Editing an antibody Fv against ketohydroxyglutarate aldolase

The target is ketohydroxyglutarate aldolase from Actinomycetes: MTSPGERPVGWIVTVDEERTARLDEVVAELQAAGLRVNRVLTSLGMVHGRATEEQLEALRSVDGVVSVDREQEHRISPPDAEVQ

The starting Fv, numbered sequentially along each chain: VH: QVQLPESGPRLVKPSETLSLTCSVSGESITSSNYLWTWIRQHPGKGLEWIGNIFYNGKTSYSPSLKTRLTISIDTSKNQFYLRLNSATAADTAVYYCARIQMGFGPSGSFVYYIDVWGQGTTVTVSS VL: DIVMTQSPLSLPVTPGEPASISCRSSQSALNIIGEEDRDWYLQKPGQSPQLLIYLESNRASGVPDRFSGSGSGTYFTLKISRVEAEDVGVYYCMQSVHDRLTFGQGTKVEIK

Folding the sequences together gives this model.
């Protein structure tokens, strides 16, 4: 259970091209580092999931991770109501 | 408002490269919540996915086109591009650029869908 | 790899009547949690496609409640409870698995 100050946020993890062929191994390592995986984009070599800000360095330390990008939450404003 | 106009030559000779630009207006192409995609529609037929690109340059290609296909992005120009080598008459189609919304939506569910389409541009491959 | 089989391919309707379009994927979701998105798109005559339904059952912004979607396993369905003249066009199912998108062949809905 996370406290309010440790709320998970969305991350997109980009994996090195050499590791993309074995992306399942990288996914397992990311999960061990605390990432709750929501989607694996296998050809893009990207893993989308949730983790706290405190877990960011652990995610970055996984072998084969090139970058960890924070999800921008404000681009999806009020739930899909029609623009009048 | 986000708009995705497609541009490029409307007539391409066989064996030449089909080349299109999508100019993204109304927002930055560099969002981590978007993939940028090309889709085509042959005359009188359905939609065919061509490929995606993320703003960091990573791509995913349709297997049927992969050997001839390059998608690229220029974040400084807010544009992404389609190149399809060795064009044939079978490549005649309406080409759309589009945006995939991905990530956590307002309800907390993970989403992955095409939310914005360009108007489409017809490319004819003919002598 | 994935084949989407859409049925029917042609659907003449009388306004006010219900309509149903089905789509079958050759592959069920066998991957990591929540990694499929199953959508419906409508392409009205002379227009670009537009999103109707995402995640099988969620209506996109501005889509009337006469449209509904559902799915089970490899099978998912779009229903229109009472077709209106403005609903004519070609309906495409789409499944995204991993980062690939696969469209069905389309169902042409037209007033008979």
């Amino acid at each position: 259970m996370t406290s309010p100050g440790e709320r998970p946020v969305g991350w997109i993890v980009t994996v090195d091209e050499e590791r993309t062929a074995r992306l399942d191994e990288v996914v397992a390592e990311l999960q061990a580092a605390g990432l709750r995986v929501n989607r694996v984009l296998t050809s893009l070599g990207m893993v989308h999931g949730r983790a706290t800000e405190e877990q960011l360095e652990a995610l970055r330390s996984v072998d084969g991770v090139v970058s960890v990008d924070r999800e921008q939450e404000h681009r999806i404003s009020p739930p899909d109501a029609e623009v009048q | 408002q986000v708009q995705l106009p497609e541009s490029g030559p409307r007539l391409v000779k066989p064996s030449e490269t089909l080349s299109l630009t999508c100019s993204v207006s109304g927002e930055s192409i560099t969002s981590s919540n978007y993939l940028w995609t090309w889709i085509r529609q042959h005359p009188g037929k359905g939609l065919e996915w061509i490929g995606n690109i993320f703003y960091n340059g990573k791509t995913s290609y349709s297997p049927s086109l992969k050997t001839r296909l390059t998608i690229s992005i220029d974040t400084s120009k807010n544009q992404f591009y389609l190149r399809l080598n060795s064009a044939t008459a079978a490549d005649t189609a309406v080409y759309y650029c589009a945006r995939i919304q991905m990530g956590f939506g307002p309800s907390g569910s993970f989403v992955y869908y095409i939310d914005v389409w360009g108007q489409g541009t017809t490319v004819t491959v003919s002598s | 790899d994935i084949v989407m089989t859409q049925s029917p391919l042609s659907l003449p309707v009388t306004p006010g009547e219900p309509a149903s379009i089905s789509c079958r994927s050759s592959q069920s979701a066998l991957n990591i949690i929540g990694e499929e998105d199953r959508d419906w798109y409508l392409q009205k005559p002379g227009q670009s496609p537009q999103l109707l339904i995402y995640l099988e059952s969620n209506r996109a912004s501005g889509v009337p409640d006469r449209f509904s979607g559902s799915g089970s396993g490899t099978y998912f369905t779009l229903k229109i409870s009472r077709v209106e003249a403005e609903d004519v066009g070609v309906y495409y199912c789409m499944q995204s698995v991993h980062d690939r998108l696969t469209f069905g062949q389309g169902t042409k809905v037209e007033i008979k």

All structures and outcomes here are computed rather than measured, and real binding may differ.

Candidate 1. We begin with heavy-chain F104Y + light-chain G34T. F104 lies against target G10, N38, G49, R50 and E71, its backbone hydrogen-bonded to E71, while G34 grazes target N38 and R39. Edited this way, the binder is predicted to bind less strongly, so the start remains the running best. Y104 hydrogen-bonds to N38 but leaves G10, G49 and E71, and T34 finds no stable partner. Either the reduced packing or the loss of a flexible glycine could be responsible.

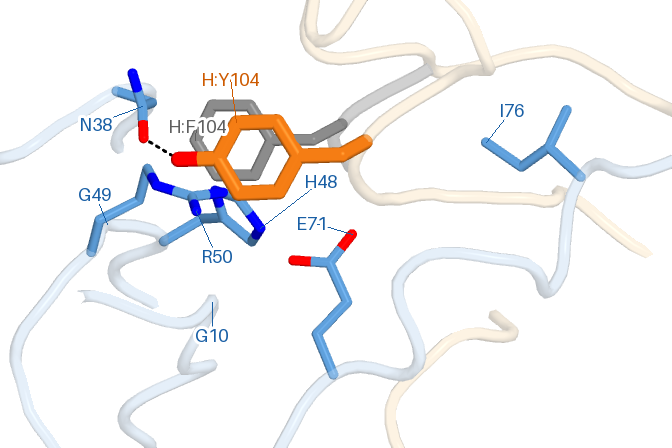
Heavy-chain F104Y, old side chain gray and new orange, with target residues including G10, N38, R50 and E71 in blue. Dashes in these pictures mark polar contacts in a single prediction; the text follows the consensus of the predictions, so the two can differ.

Candidate 2. Heavy-chain F54Y + F104Y pairs the same tyrosine with an edit of F54, which rests on target M46. Incorporating both is expected to leave affinity about the same, and neither is kept. Y54 retains M46, reaches target I12 and hydrogen-bonds to D69. Y104 hydrogen-bonds to target N38 and R50 but again leaves G10 and G49. The new polar contacts may only repay the cost of taking the hydroxyls out of water.

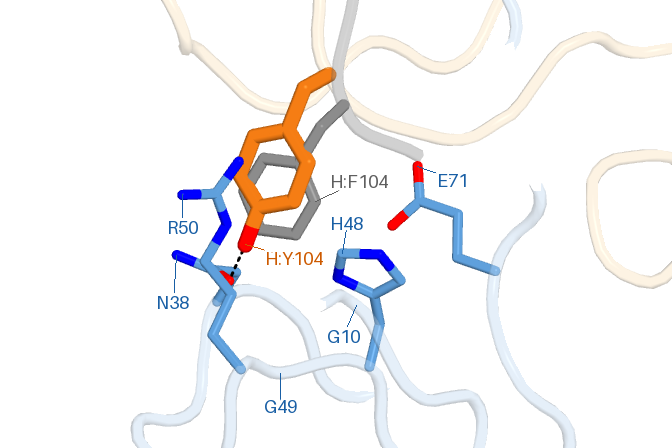
Heavy-chain F104Y with target G10, N38, H48, G49, R50 and E71.

Candidate 3. Heavy-chain Y55K + F104M replaces Y55, which brushes target D69, and the ring lying against target G10, N38 and R50. With these introduced, predicted affinity holds roughly steady, and the running best stands. K55 has no lasting contact, while M104 fits against target G10, H48, R50 and E71 and preserves the backbone hydrogen bond. This suggests that a flexible nonpolar side chain can stand in for the ring.

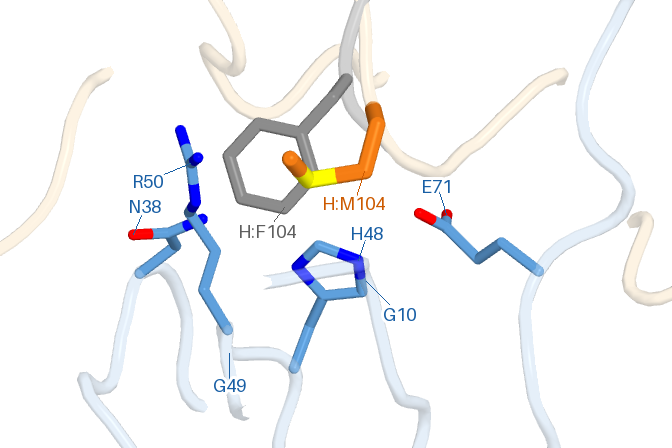
Heavy-chain F104M among target G10, N38, H48, G49, R50 and E71.

Candidate 4. In heavy-chain S32N + Y112F, the outgoing serine only skims target I12, D69 and R70, and the tyrosine leans on target R39 and L41. Modelled binding by this variant surpasses that of the running best, and both edits carry forward. N32 settles against I12, and F112 keeps R39 while heavy-chain M102 takes up L41. Light-chain A60 and S61 also gain contact with target P79 and P78, respectively. The longer asparagine may fill space that serine leaves open, but neither edit can be credited alone.

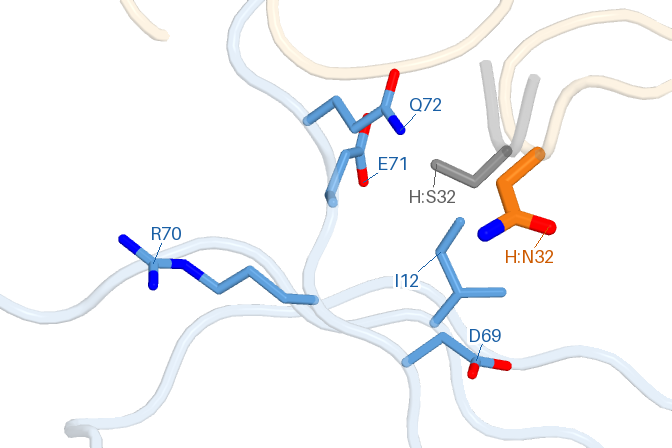
Heavy-chain S32N beside target I12, D69, R70, E71 and Q72.

Candidate 5. Heavy-chain Y113R changes a CDR-H3 ring that sits against target I76. The predicted effect on binding is essentially neutral, and Y113 stays. Arginine hardly reaches I76, and the light-chain contacts with target P78 and P79 disappear, so this packing near the end of the target chain probably contributes little.

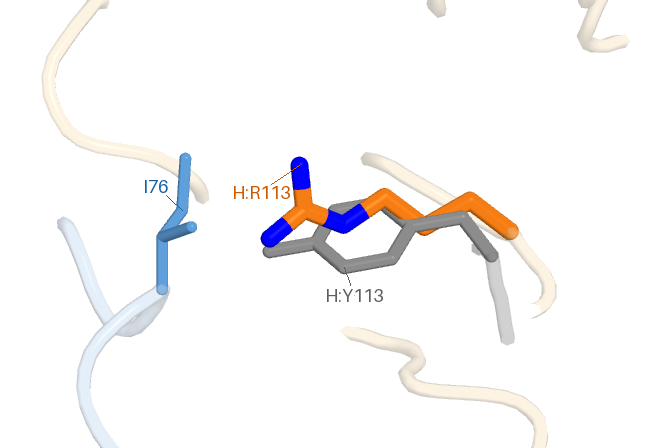
Heavy-chain Y113R next to target I76.

Candidate 6. Heavy-chain G103A + F104Y alters neighbours in CDR-H3. G103 lightly touches target E71 and H74, and F104, in its usual site, now makes backbone hydrogen bonds to both. So edited, the binder is predicted to bind about as strongly, and the pair is set aside. A103 meets target H74 and I76, and Y104 hydrogen-bonds to N38, E71 and the backbone of H74 and I76. Losses elsewhere may cancel these gains: heavy-chain N33, M102 and G108 give up interactions with target E71, L41 and R50, respectively.

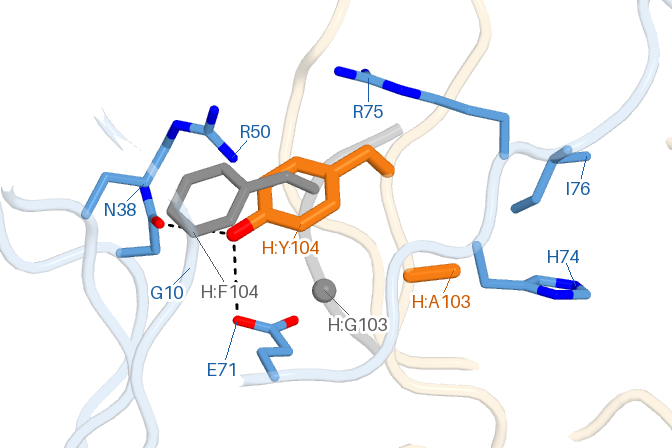
Heavy-chain G103A + F104Y with target N38, R50, E71, H74, R75 and I76.

Candidate 7. Heavy-chain K58R replaces a CDR-H2 lysine lying along target L44. Incorporating it is predicted to boost affinity, and it joins the running best. R58 keeps L44, reaches target E17 and hydrogen-bonds to the backbone of V15 and L44. Since the charge is unchanged, the likely advantage is the broad guanidinium group, which can bridge backbone carbonyls more readily than lysine's amine.

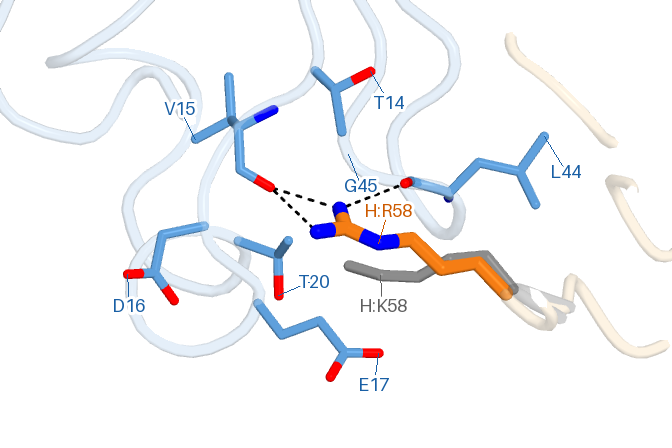
Heavy-chain K58R with target T14, V15, E17, L44 and G45.

Candidate 8. Next comes light-chain I33F + D99T. I33 grazes target V27, Q31 and V40, while D99, in CDR-L3, nestles against target L41, S43 and L44 and hydrogen-bonds to the backbone of T42, S43 and L44. With these introduced, predicted affinity falls sharply, and both are dropped. F33 contacts target V37 and N38, and T99 still touches L41 and L44 but loses the hydrogen bonds. Threonine probably cannot gather successive backbone NH groups as a carboxylate does, though F33 may share the blame.

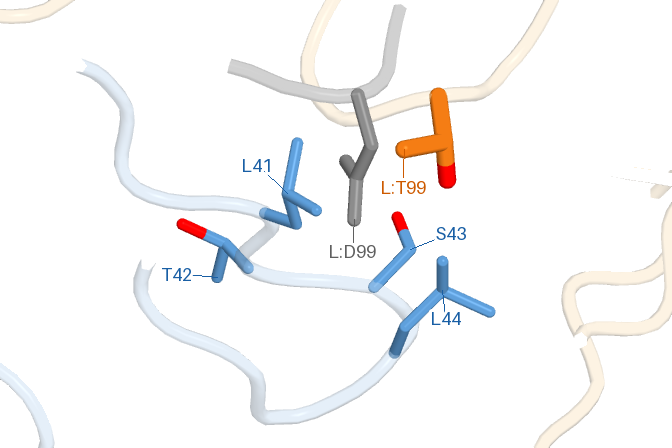
Light-chain D99T against target L41, T42, S43 and L44.

Candidate 9. Light-chain S96G + D99I changes that aspartate together with a serine hydrogen-bonded to target R39. Computed binding by this variant trails that of the running best, which is retained. The pose shifts, with the G96 backbone bonding to R39 and the I99 backbone to target S43. Isoleucine still covers target L41 and L44, suggesting that nonpolar contact does not replace the carboxylate's bonds, although the serine's loss may also matter.

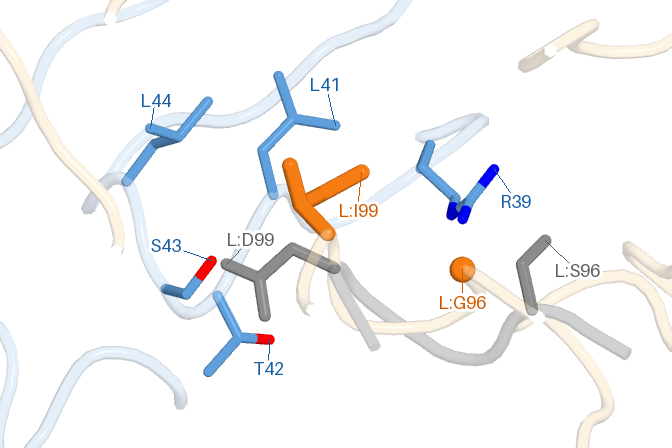
Light-chain S96G + D99I with target R39 and L41 through L44.

Candidate 10. Light-chain Y54D replaces a framework tyrosine resting on target I76. For predicted binding it makes little difference, and it is not adopted. D54 has no persistent target contact, and light-chain S61 loses target P78. As with heavy-chain Y113, a ring against I76 appears dispensable.

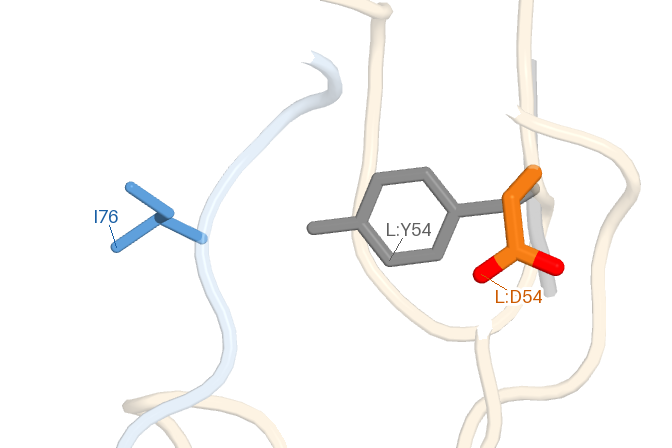
Light-chain Y54D near target I76.

Candidate 11. Heavy-chain G105S + light-chain D99W edits a glycine that skims target H74 and the aspartate holding the target backbone from T42 to L44. With these edits the binder is expected to bind far less strongly, and neither is kept. The Fv cannot be placed reliably on the target, so there are no new contacts to interpret. Tryptophan plausibly crowds the site while removing the carboxylate, and serine might also disturb CDR-H3.

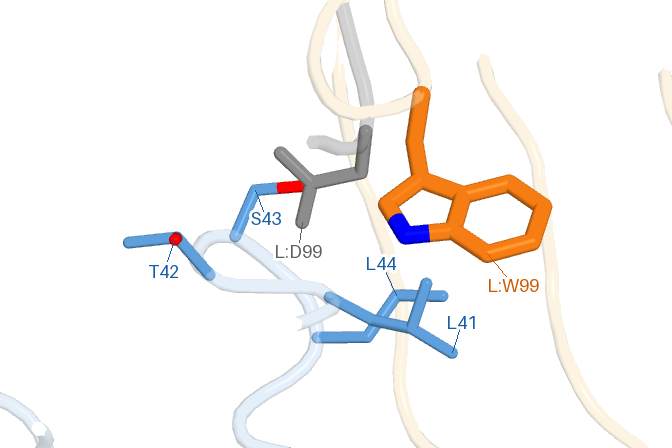
Light-chain D99W with target L41, T42, S43 and L44.

Candidate 12. Heavy-chain F110Y + V111K returns to CDR-H3, where F110 lies across target N38, R39 and H48 and V111 just brushes H74. Incorporating the pair is predicted to raise affinity, making this the running best. Y110 keeps the ring's packing and adds a hydrogen bond to H48, while K111 has no steady partner. Heavy-chain N32 gains bonds to the target backbone at R70 and Q72, as does N33 at Q72. A hydroxyl added without sacrificing packing is an attractive explanation, but an indirect contribution from K111 cannot be excluded.

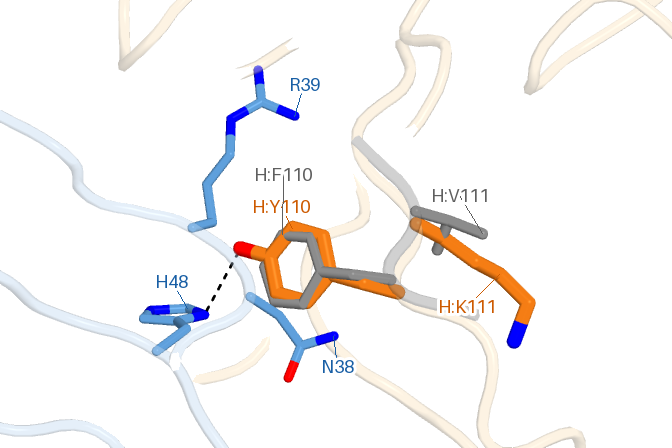
Heavy-chain F110Y + V111K with target N38, R39 and H48, the old binder laid onto the new pose.

Candidate 13. Heavy-chain S60K + light-chain D99T edits both chains at one target loop: S60 lightly touches S43 and L44, whose backbone D99 holds. With these introduced, modelled affinity drops steeply, and the running best is unchanged. No trustworthy pose emerges, so contacts cannot explain the result. Losing the aspartate is the recurring suspect, although a long lysine could also crowd this loop.

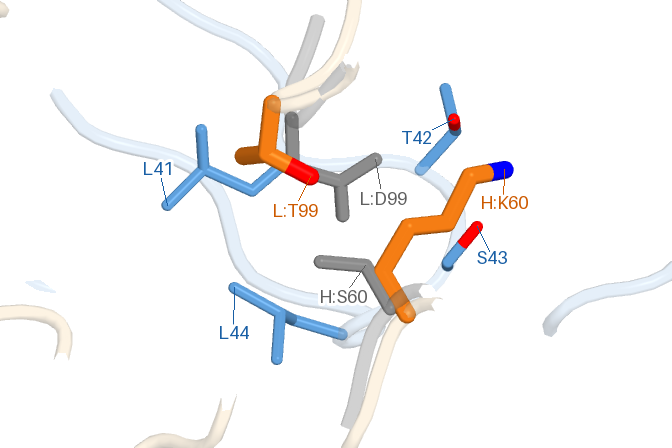
Heavy-chain S60K + light-chain D99T with target L41 through L44, the variant laid onto the earlier design's pose.

Candidate 14. Heavy-chain T59I changes a CDR-H2 residue in marginal contact with target S43 and L44. Predicted binding by the variant resembles that of the running best, so T59 remains. Isoleucine makes the same glancing contacts and presumably buries too little surface to help.

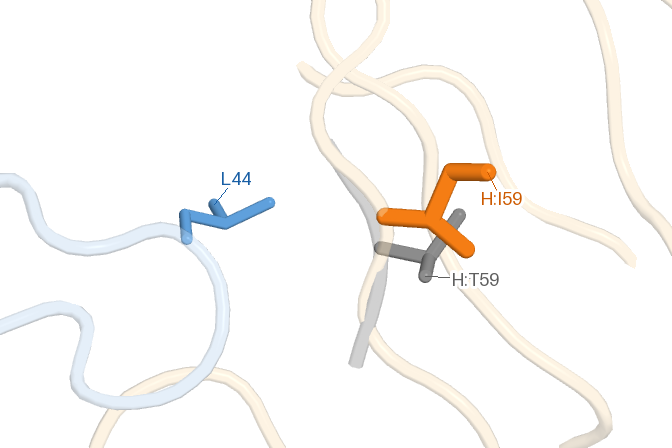
Heavy-chain T59I beside target L44.

Candidate 15. Light-chain D37S replaces a CDR-L1 aspartate that forms a salt bridge with target R39. The computed effect on binding is about neutral, and D37 is retained. S37 hydrogen-bonds to the same arginine, so a neutral polar partner seems sufficient here.

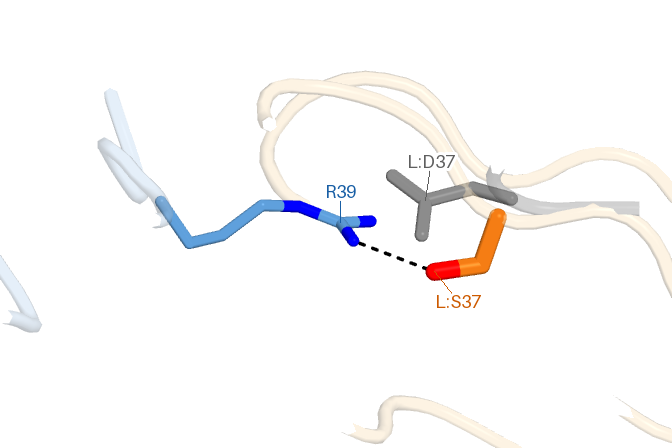
Light-chain D37S with target R39, the old binder laid onto the new pose.

The best design overall is candidate 12, carrying heavy-chain S32N + K58R + F110Y + V111K + Y112F and the original light chain. Its interface is confidently modelled, and its predicted binding is far better than that of the start.

Its sequence: VH: QVQLPESGPRLVKPSETLSLTCSVSGESITSNNYLWTWIRQHPGKGLEWIGNIFYNGRTSYSPSLKTRLTISIDTSKNQFYLRLNSATAADTAVYYCARIQMGFGPSGSYKFYIDVWGQGTTVTVSS VL: DIVMTQSPLSLPVTPGEPASISCRSSQSALNIIGEEDRDWYLQKPGQSPQLLIYLESNRASGVPDRFSGSGSGTYFTLKISRVEAEDVGVYYCMQSVHDRLTFGQGTKVEIK

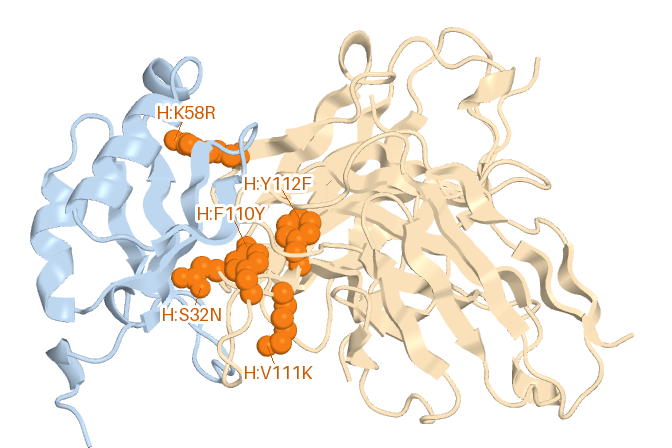
The whole final complex, target pale blue and binder pale orange, with side chains that differ from the start as orange spheres.

The predictions favor a binder that hydrogen-bonds to this target's exposed backbone while preserving the packing nearby. Light-chain position 99 is best left as aspartate, facing target T42 to L44: every candidate replacing it fares worse, though each carries another edit. Heavy-chain position 58 favors arginine, the only gain isolated by a single edit; in the final model it bonds to the target backbone at V15, L44 and G45 and forms a salt bridge with E17.

Around target N38, R39 and H48, the favored arrangement has aromatic heavy-chain Y110 and F112, with polar partners for R39 at light-chain positions 37 and 96. Heavy-chain N32 offers an amide to the target backbone at R70 and Q72. The evidence for N32, Y110 and F112 comes from paired edits. Heavy-chain position 104 suits a large nonpolar side chain, and tyrosine there shows no advantage.

Little predicted affinity seems to depend on packing against target I76, P78 and P79, or on added hydrophobicity at heavy-chain position 59. The main thing to avoid is trading the light-chain D99 carboxylate for a branched or bulky neutral side chain.